# A helical minibinder against a DUF4362 domain

A phenylalanine on a loop, lying near a patch of acidic side chains, is the most distinctive residue of this site. It belongs to a DUF4362 domain-containing protein from Bacillales, the target of a 93-residue minibinder with four helices.

Target sequence, possibly one domain of the protein: MKKYYVAILICIFFISGCQQNQVTPKITYVSGSVQEDYQPSPEDIVNKHGDITNLETFQIFKDNIDHGESDEIRIVTYTEEGDPMIHELLYDGKLIHSTEDTTRDHFGSGSINSISCESLEAEDKAERTDYYLSGCTNQSNGPLVLVIWK

Starting binder: SEEELEKLKKELKEEREKFMDEVEKIKEKNPDDLEKVEEEVVKLFKESKVLQQKLDRFSRAAAKLKDGKELDEEDLLKIRFSFLIRVLRYVRQ

Here is the predicted structure of the unmutated complex.
Amino acid sequence: MKKYYVAILICIFFISGCQQNQVTPKITYVSGSVQEDYQPSPEDIVNKHGDITNLETFQIFKDNIDHGESDEIRIVTYTEEGDPMIHELLYDGKLIHSTEDTTRDHFGSGSINSISCESLEAEDKAERTDYYLSGCTNQSNGPLVLVIWK
Amino acid sequence: SEEELEKLKKELKEEREKFMDEVEKIKEKNPDDLEKVEEEVVKLFKESKVLQQKLDRFSRAAAKLKDGKELDEEDLLKIRFSFLIRVLRYVRQ
């Protein structure tokens, strides 16, 4: 029967596919583009309301900056509504290039903001440690990158 | 249900927008004083009881529906704090 042949072919294609779900995004016509859902990669630092996956990857990034070693990370922070905000940090051995992508945040206006900064700093407080960028070009205030609850 | 969660999400969005309007006023009053802006935003959030209630209700419903979890008070405090940090990230831009 024709349905069995079609089902078999579809299964074969799905087996050969990667975990990178690159399905065509559903575009709504309201107020411009609707951004796709984001699937974190295994290397991503994922922050769900202070529950952080791959924190060691962030610590290695900090250590690499301190030793002048190039590195790159991606931090995925989920909003209360479950929308991912994506922050990519690239240390090129001299500057930290920060790109924040909030275009999937249905609460806010959504933007992509890029800035270059000299250092990644930590402010240790009683209940948390705040990590932020400092020495940023054309801005007096660097982005807050990650807050780690004690 | 998903329908109830979407309703709570919309209610939270409306209260968040009111809160963010007040944050913009604070930024406009203190255009070159980030530390003052941050201090005033923290104070405003602590006083925003309706927003905190909507955030708690949404967060409890989301955790229960999606993960089968019952959030305790410490969980809710962390989520409120996480929201505040998100606002502080915004004002640093």
């Amino acid at each position: 029967m024709k349905k069995y042949y079609v089902a078999i072919l579809i299964c074969i294609f799905f087996i050969s596919g990667c975990q990178q779900n690159q399905v065509t995004p559903k575009i709504t016509y309201v107020s411009g583009s609707v951004q796709e859902d984001y699937q974190p990669s295994p290397e991503d630092i994922v922050n769900k309301h202070g529950d952080i996956t791959n924190l060691e990857t962030f610590q290695i990034f900090k250590d690499n900056i301190d030793h002048g070693e190039s590195d790159e990370i991606r931090i995925v922070t989920y909003t209360e509504e479950g929308d991912p905000m994506i922050h990519e940090l690239l240390y090129d051995g001299k500057l930290i290039h920060s790109t924040e992508d909030t275009t999937r945040d249905h609460f806010g206006s959504g933007s992509i903001n890029s800035i270059s900064c000299e250092s990644l700093e930590a402010e240790d407080k009683a209940e948390r440690t705040d990590y932020y960028l400092s020495g940023c070009t054309n801005q007096s205030n660097g982005p807050l990158v990650l807050v780690i609850w004690k | 249900s998903e329908e109830e969660l979407e309703k709570l999400k919309k209610e939270l969005k409306e209260e968040r927008e009111k809160f963010m309007d007040e944050v913009e006023k604070i930024k406009e009053k203190n255009p070159d004083d980030l530390e003052k802006v941050e201090e005033e935003v923290v104070k405003l959030f602590k006083e925003s009881k309706v927003l905190q209630q909507k955030l708690d209700r949404f967060s409890r419903a989301a955790a229960k529906l999606k993960d089968g979890k019952e959030l305790d008070e410490e969980d809710l405090l962390k989520i409120r704090f996480s929201f505040l940090i998100r606002v502080l990230r915004y004002v640093r831009q």

Every structure and binding effect described here is computed, not measured.

At the start, binder helix 1 lies against that phenylalanine, F107, while helix 4 runs across the target's strands and neighbouring loops. Each variant is built from the current lead, initially the starting binder, and compared with it. Swaps always refer to binder residues.

## P31K and F58Y

Given P31K and F58Y, predicted binding drops sharply. P31 is a loop residue with no lasting target contact, while F58 on helix 3 rests against target E80 and E81. The variant has no reliable placement, so neither the lost proline nor the added hydroxyl can be singled out.

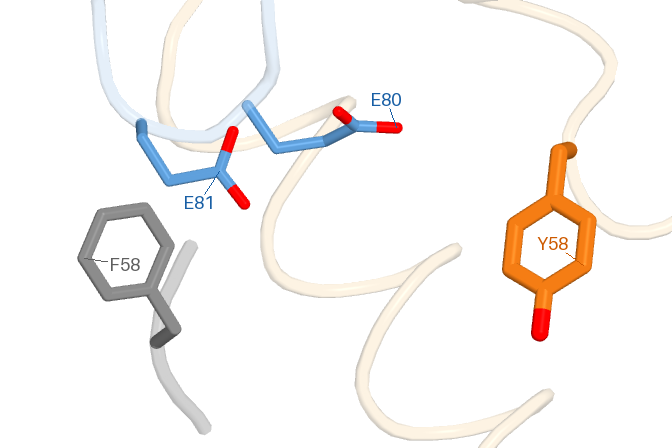
F58Y beside target E80 and E81, with the variant laid onto the earlier pose, the old side chain gray, the new one orange and target residues blue. In every panel, a dashed line is a polar contact in that particular model; only those that persist from model to model count as bonds in the text.

## E17Q, I79E and R86E

The variant with E17Q, I79E and R86E is expected to bind far less tightly than the current lead. E17 grazes target F107, I79 leans on H49, and R86 forms salt bridges with E80, E81 and D105. No dependable pose emerges. Placing an acid among acids at position 86 is a plausible cause, though the swaps are not separated.

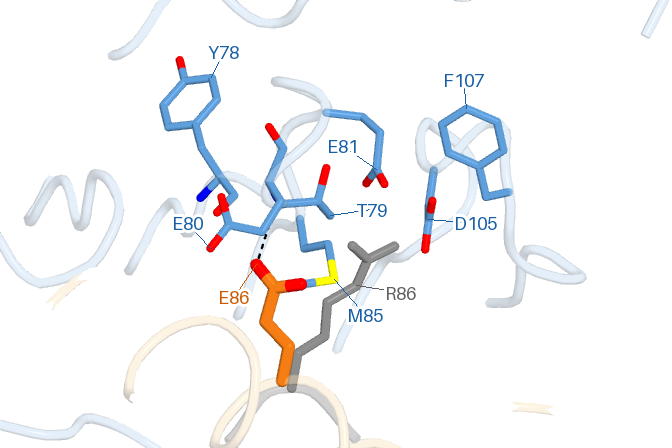
R86E among target T79, E80, E81, M85 and D105.

## S82Q

Here S82Q is examined, and modelled binding is essentially unaffected. On helix 4, serine only brushes target H49, whereas the longer glutamine settles against it. The pose shifts and binder R16 gains a salt bridge to E80, without net benefit.

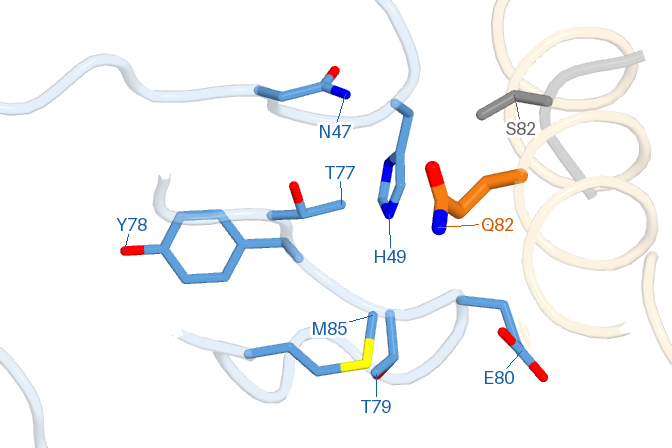
S82Q near target H49, T79 and E80.

## K13H

With K13H, binding rises, per the model. The helix 1 lysine hardly reaches target H106 and F107, but histidine lies against E81 and hydrogen-bonds to it. Binder R16 gains a salt bridge to E80, while K9 loosens from E81. A compact ring that donates a hydrogen bond seems to suit this spot better than a flexible chain. This variant becomes the current lead.

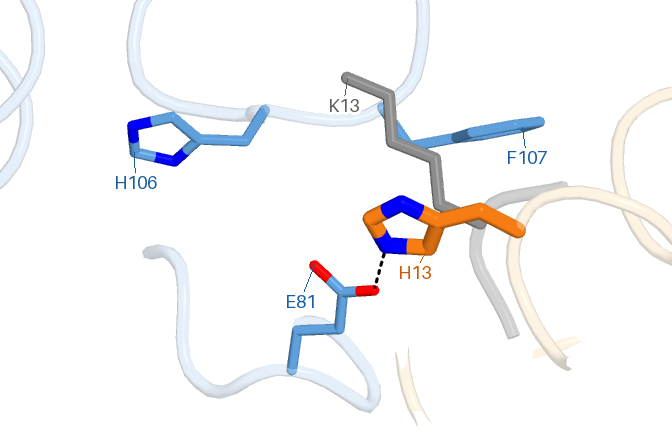
K13H with target E81, H106 and F107.

## L34I and S82V

The complex with L34I and S82V is predicted to bind about as tightly as the current lead. Position 34 on helix 2 trades contact with target N141 for a faint touch on Q139, and position 82 moves from H49 to T79. In the shifted pose, binder K78 exchanges its salt bridge to D51 for contact with W149. Gains and losses appear to cancel.

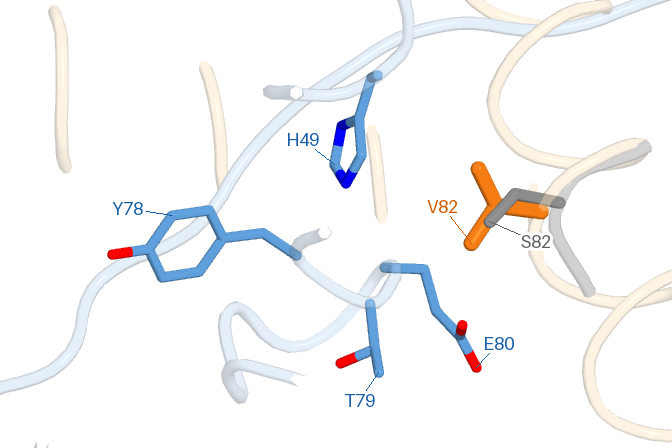
S82V near target H49, T79 and E80, with the old binder laid onto the new pose.

## L12N, K78Q and R89L

Following L12N, K78Q and R89L, the complex shows severely impaired binding in the model. L12 only skims target E81, but K78 pairs with D51 and R89 hydrogen-bonds to the backbone of L144 and V145. The variant gives up those polar anchors and finds no trustworthy pose. Each swap's share is unknown.

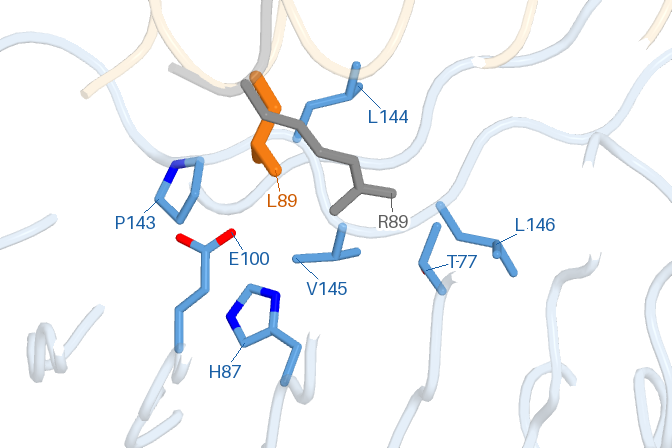
R89L near target E100, L144 and V145.

## L34G, K78M and R92I

Given L34G, K78M and R92I, computed binding drops. Glycine loses the contact with target N141, and methionine lies against W149 instead of pairing with D51. R92 hydrogen-bonds to Q139 and G142 and touches L144, whereas isoleucine keeps no lasting contact. The pose shifts, and any of these losses could contribute.

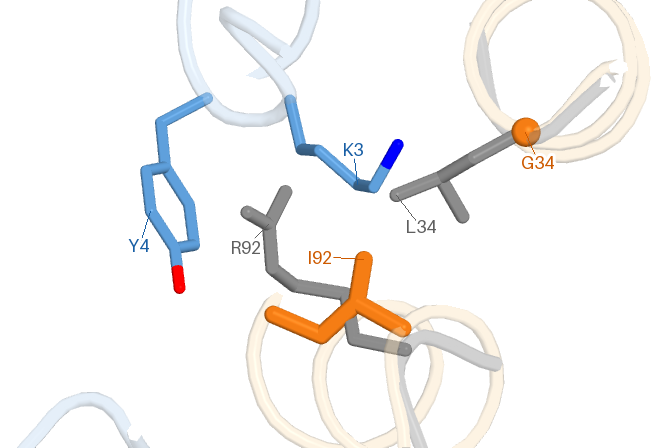
R92I and L34G with target K3 and Y4, the old binder laid onto the new pose.

## K78E and R86M

The variant with K78E and R86M is expected to bind less tightly than the current lead. E78 touches target H49 but cannot pair with D51. M86 keeps contact with M85 but loses the salt bridges to E80 and D105, and the pose shifts. Both swaps remove positive charge facing target acids, a likely reason for the decline.

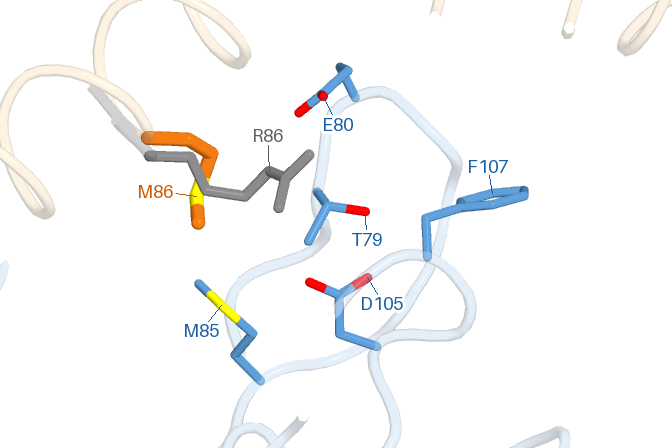
R86M with target E80, M85 and D105.

## K78F

Here K78F is examined, and predicted binding is diminished by it. The new ring rests against target W149, and the salt bridge to D51 disappears. This lone swap suggests that the charge pair is worth more than aromatic contact, in keeping with the declines seen whenever K78 is replaced.

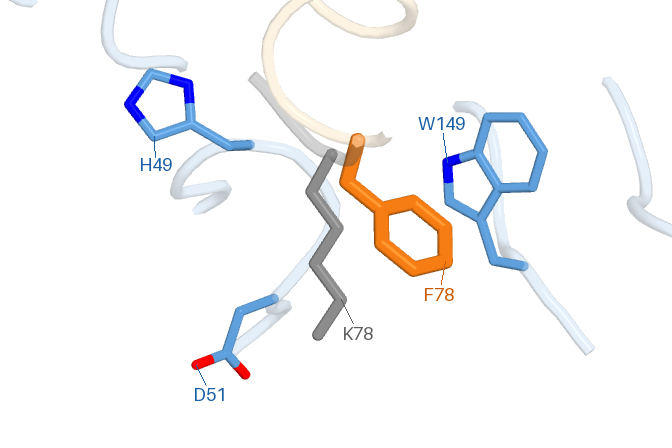
K78F with target H49, D51 and W149.

## R16Y

With R16Y, binding drops, per the model. On helix 1, arginine both touches target F107 and forms salt bridges with E80 and E81. Tyrosine keeps only the F107 contact, and binder R89 also loses its hydrogen bond to V145. Position 16 appears to need charge as well as bulk.

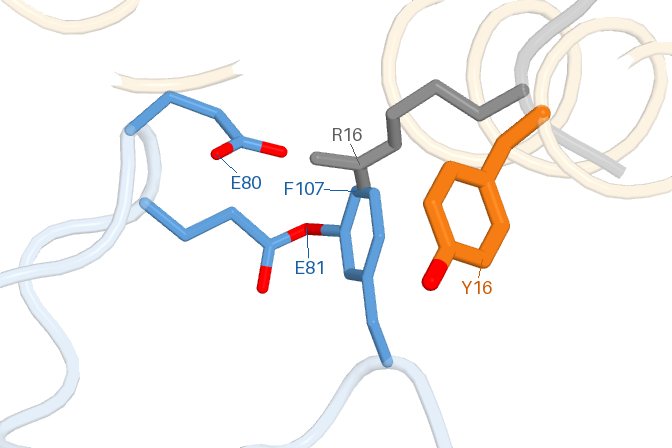
R16Y with target E80, E81 and F107.

## R16L

The R16L complex is computed to bind much less tightly than the current lead. Leucine gives up the salt bridges and the F107 contact too, meeting target L9 instead as the pose shifts. Losing both roles may explain why it fares worse than tyrosine.

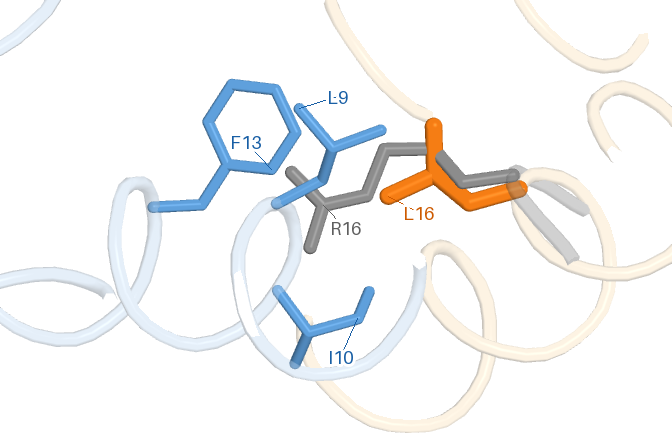
R16L with target L9, I10 and F13, the old binder laid onto the new pose.

## I79Q

Following I79Q, the complex shows much the same predicted binding. Glutamine leans on target H49 just as isoleucine does. Binder R86 gains contact with F107, while R89 loses its hydrogen bond to V145. This position seems to tolerate a neutral polar side chain.

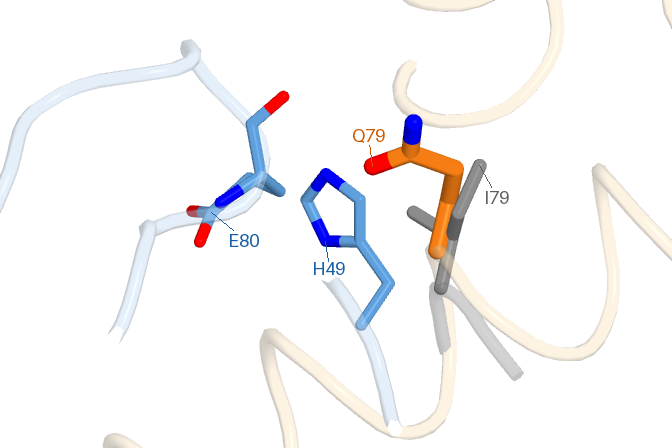
I79Q with target H49 and E80.

## E38Q and R89M

Given E38Q and R89M, predicted binding rises markedly. On helix 2, E38 has no lasting target contact, while Q38 lightly touches E123 and K125. M89 gives up arginine's backbone hydrogen bonds but lies against M85 as well as L144.

A flexible nonpolar chain may suit those hydrophobic neighbours, and removing an acid near E123 may ease repulsion, although binder E35 now sits close to it. Neither swap is tested alone. Both carry forward into the new lead.

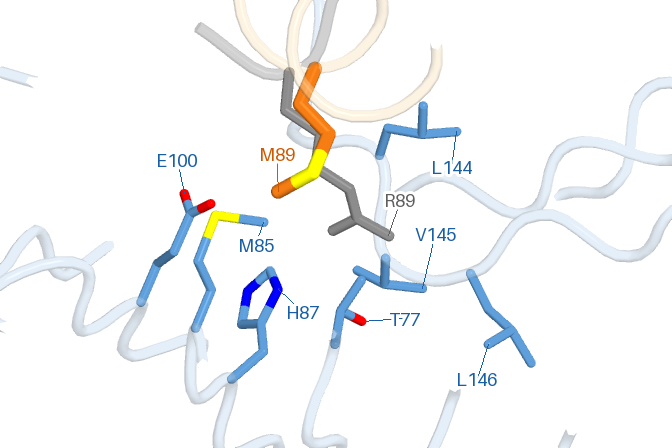
R89M with target M85, E100 and L144.

## R16K

Taken alone, the R16K variant is expected to bind more tightly than the current lead. Lysine keeps the salt bridges to target E80 and E81 and the contact with F107. Binder H13 gains contact with E81, while a few helix 4 contacts lapse. The result fits a need for positive charge, but the contacts do not explain lysine's edge over arginine. The swap is kept.

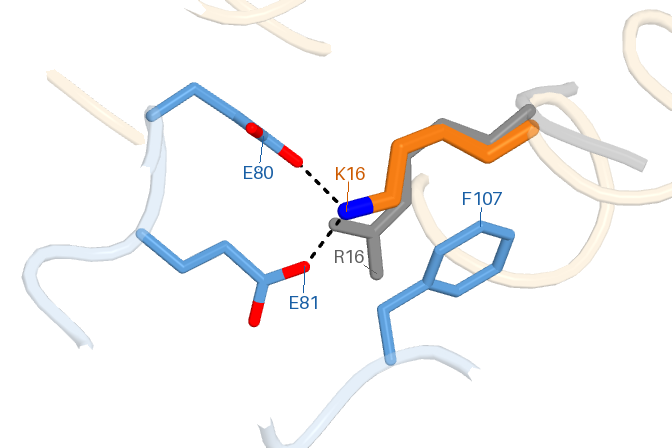
R16K with target E80, E81 and F107.

## K16A, F81R and M89K

Here K16A, F81R and M89K are examined together, and modelled binding is greatly diminished. Alanine abandons target E80, E81 and F107 and meets I10. R81 rests on W149 as the phenylalanine does, and K89 leaves L144 to pair with E100. The pose shifts, and binder E17 and M20 lose F107. The earlier swaps at position 16 make K16A the leading suspect, though M89K may contribute.

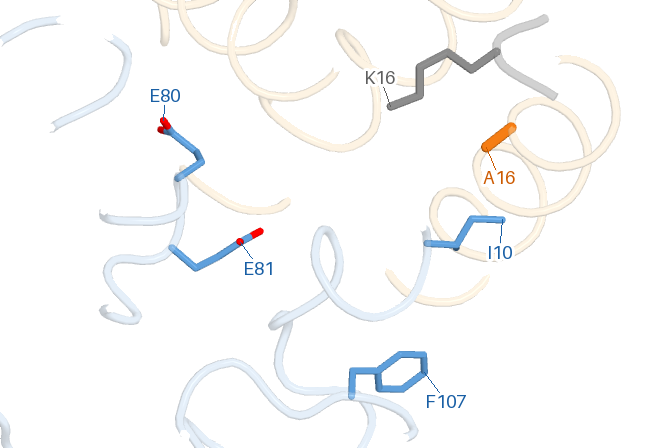
K16A with target I10, E80, E81 and F107.

## K66R, I79L and F81R

With K66R, I79L and F81R, binding rises, per the model. On helix 3, R66 just reaches target E81, where lysine has no lasting contact. L79 keeps the contacts with H49 and E80, and R81 stays against W149, whose ring can interact favorably with a cation.

Binder Q38 gains a hydrogen bond to K125, and K46 a salt bridge to E127. Both also appear in the previous variant, which shares F81R, so they cannot alone ensure a gain. The three swaps enter the current lead with credit undivided.

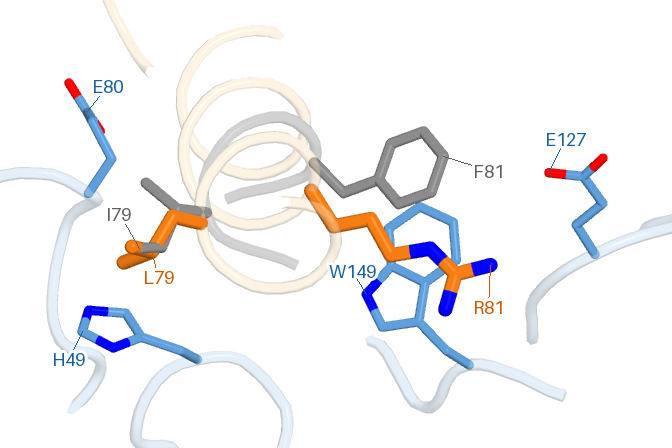
I79L and F81R with target H49, E80, E127 and W149.

## K9R

The K9R complex is predicted to bind about as tightly as the current lead. On helix 1, lysine grazes target E81, and arginine grazes both E81 and H106. Such marginal contacts seem to matter little, and the lead stands.

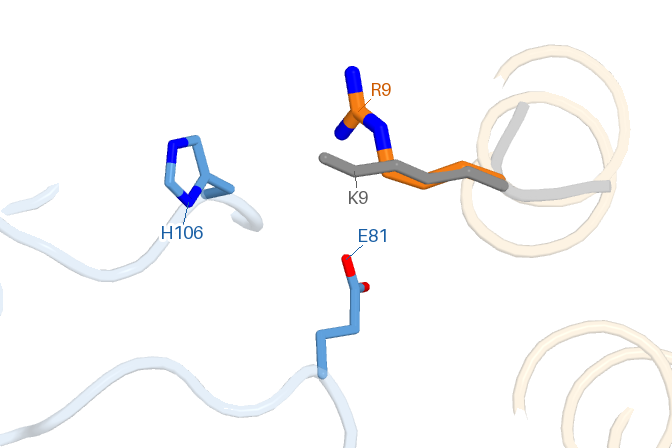
K9R with target E81 and H106.

## The final design

The best design carries K13H, R16K, E38Q, K66R, I79L, F81R and R89M. It is predicted to bind far better than the start, with a confidently modelled interface.

Final binder: SEEELEKLKKELHEEKEKFMDEVEKIKEKNPDDLEKVQEEVVKLFKESKVLQQKLDRFSRAAAKLRDGKELDEEDLLKLRRSFLIRVLMYVRQ

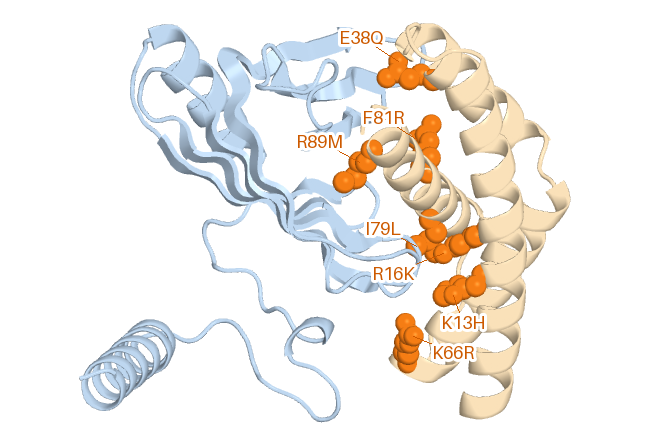
The final complex, with the target pale blue, the binder pale orange and side chains that differ from the start as orange spheres.

## What this target wants

The predictions favor positive charge aimed at the target's acids. Binder position 16 needs a long cationic chain, preferably lysine, that reaches E80 and E81 while lying against F107. Histidine at 13 adds a hydrogen bond to E81. Lysine at 78 pairs with D51, and arginine at 86 with E80 and D105, though the evidence for R86 comes only from combined swaps.

Around those charges, the models favor nonpolar contact, with binder M20 against F107, I85 against V147 and W149, and M89 against M85 and L144. M89 is supported only together with Q38. R92 holds the backbone of G142 and appears worth keeping, while positions 9, 79 and 82 tolerate some variation.

The predictions argue against uncharged residues at 16, against replacing K78 or R86 with neutral or acidic side chains, and against trading their salt bridges for hydrophobic contact.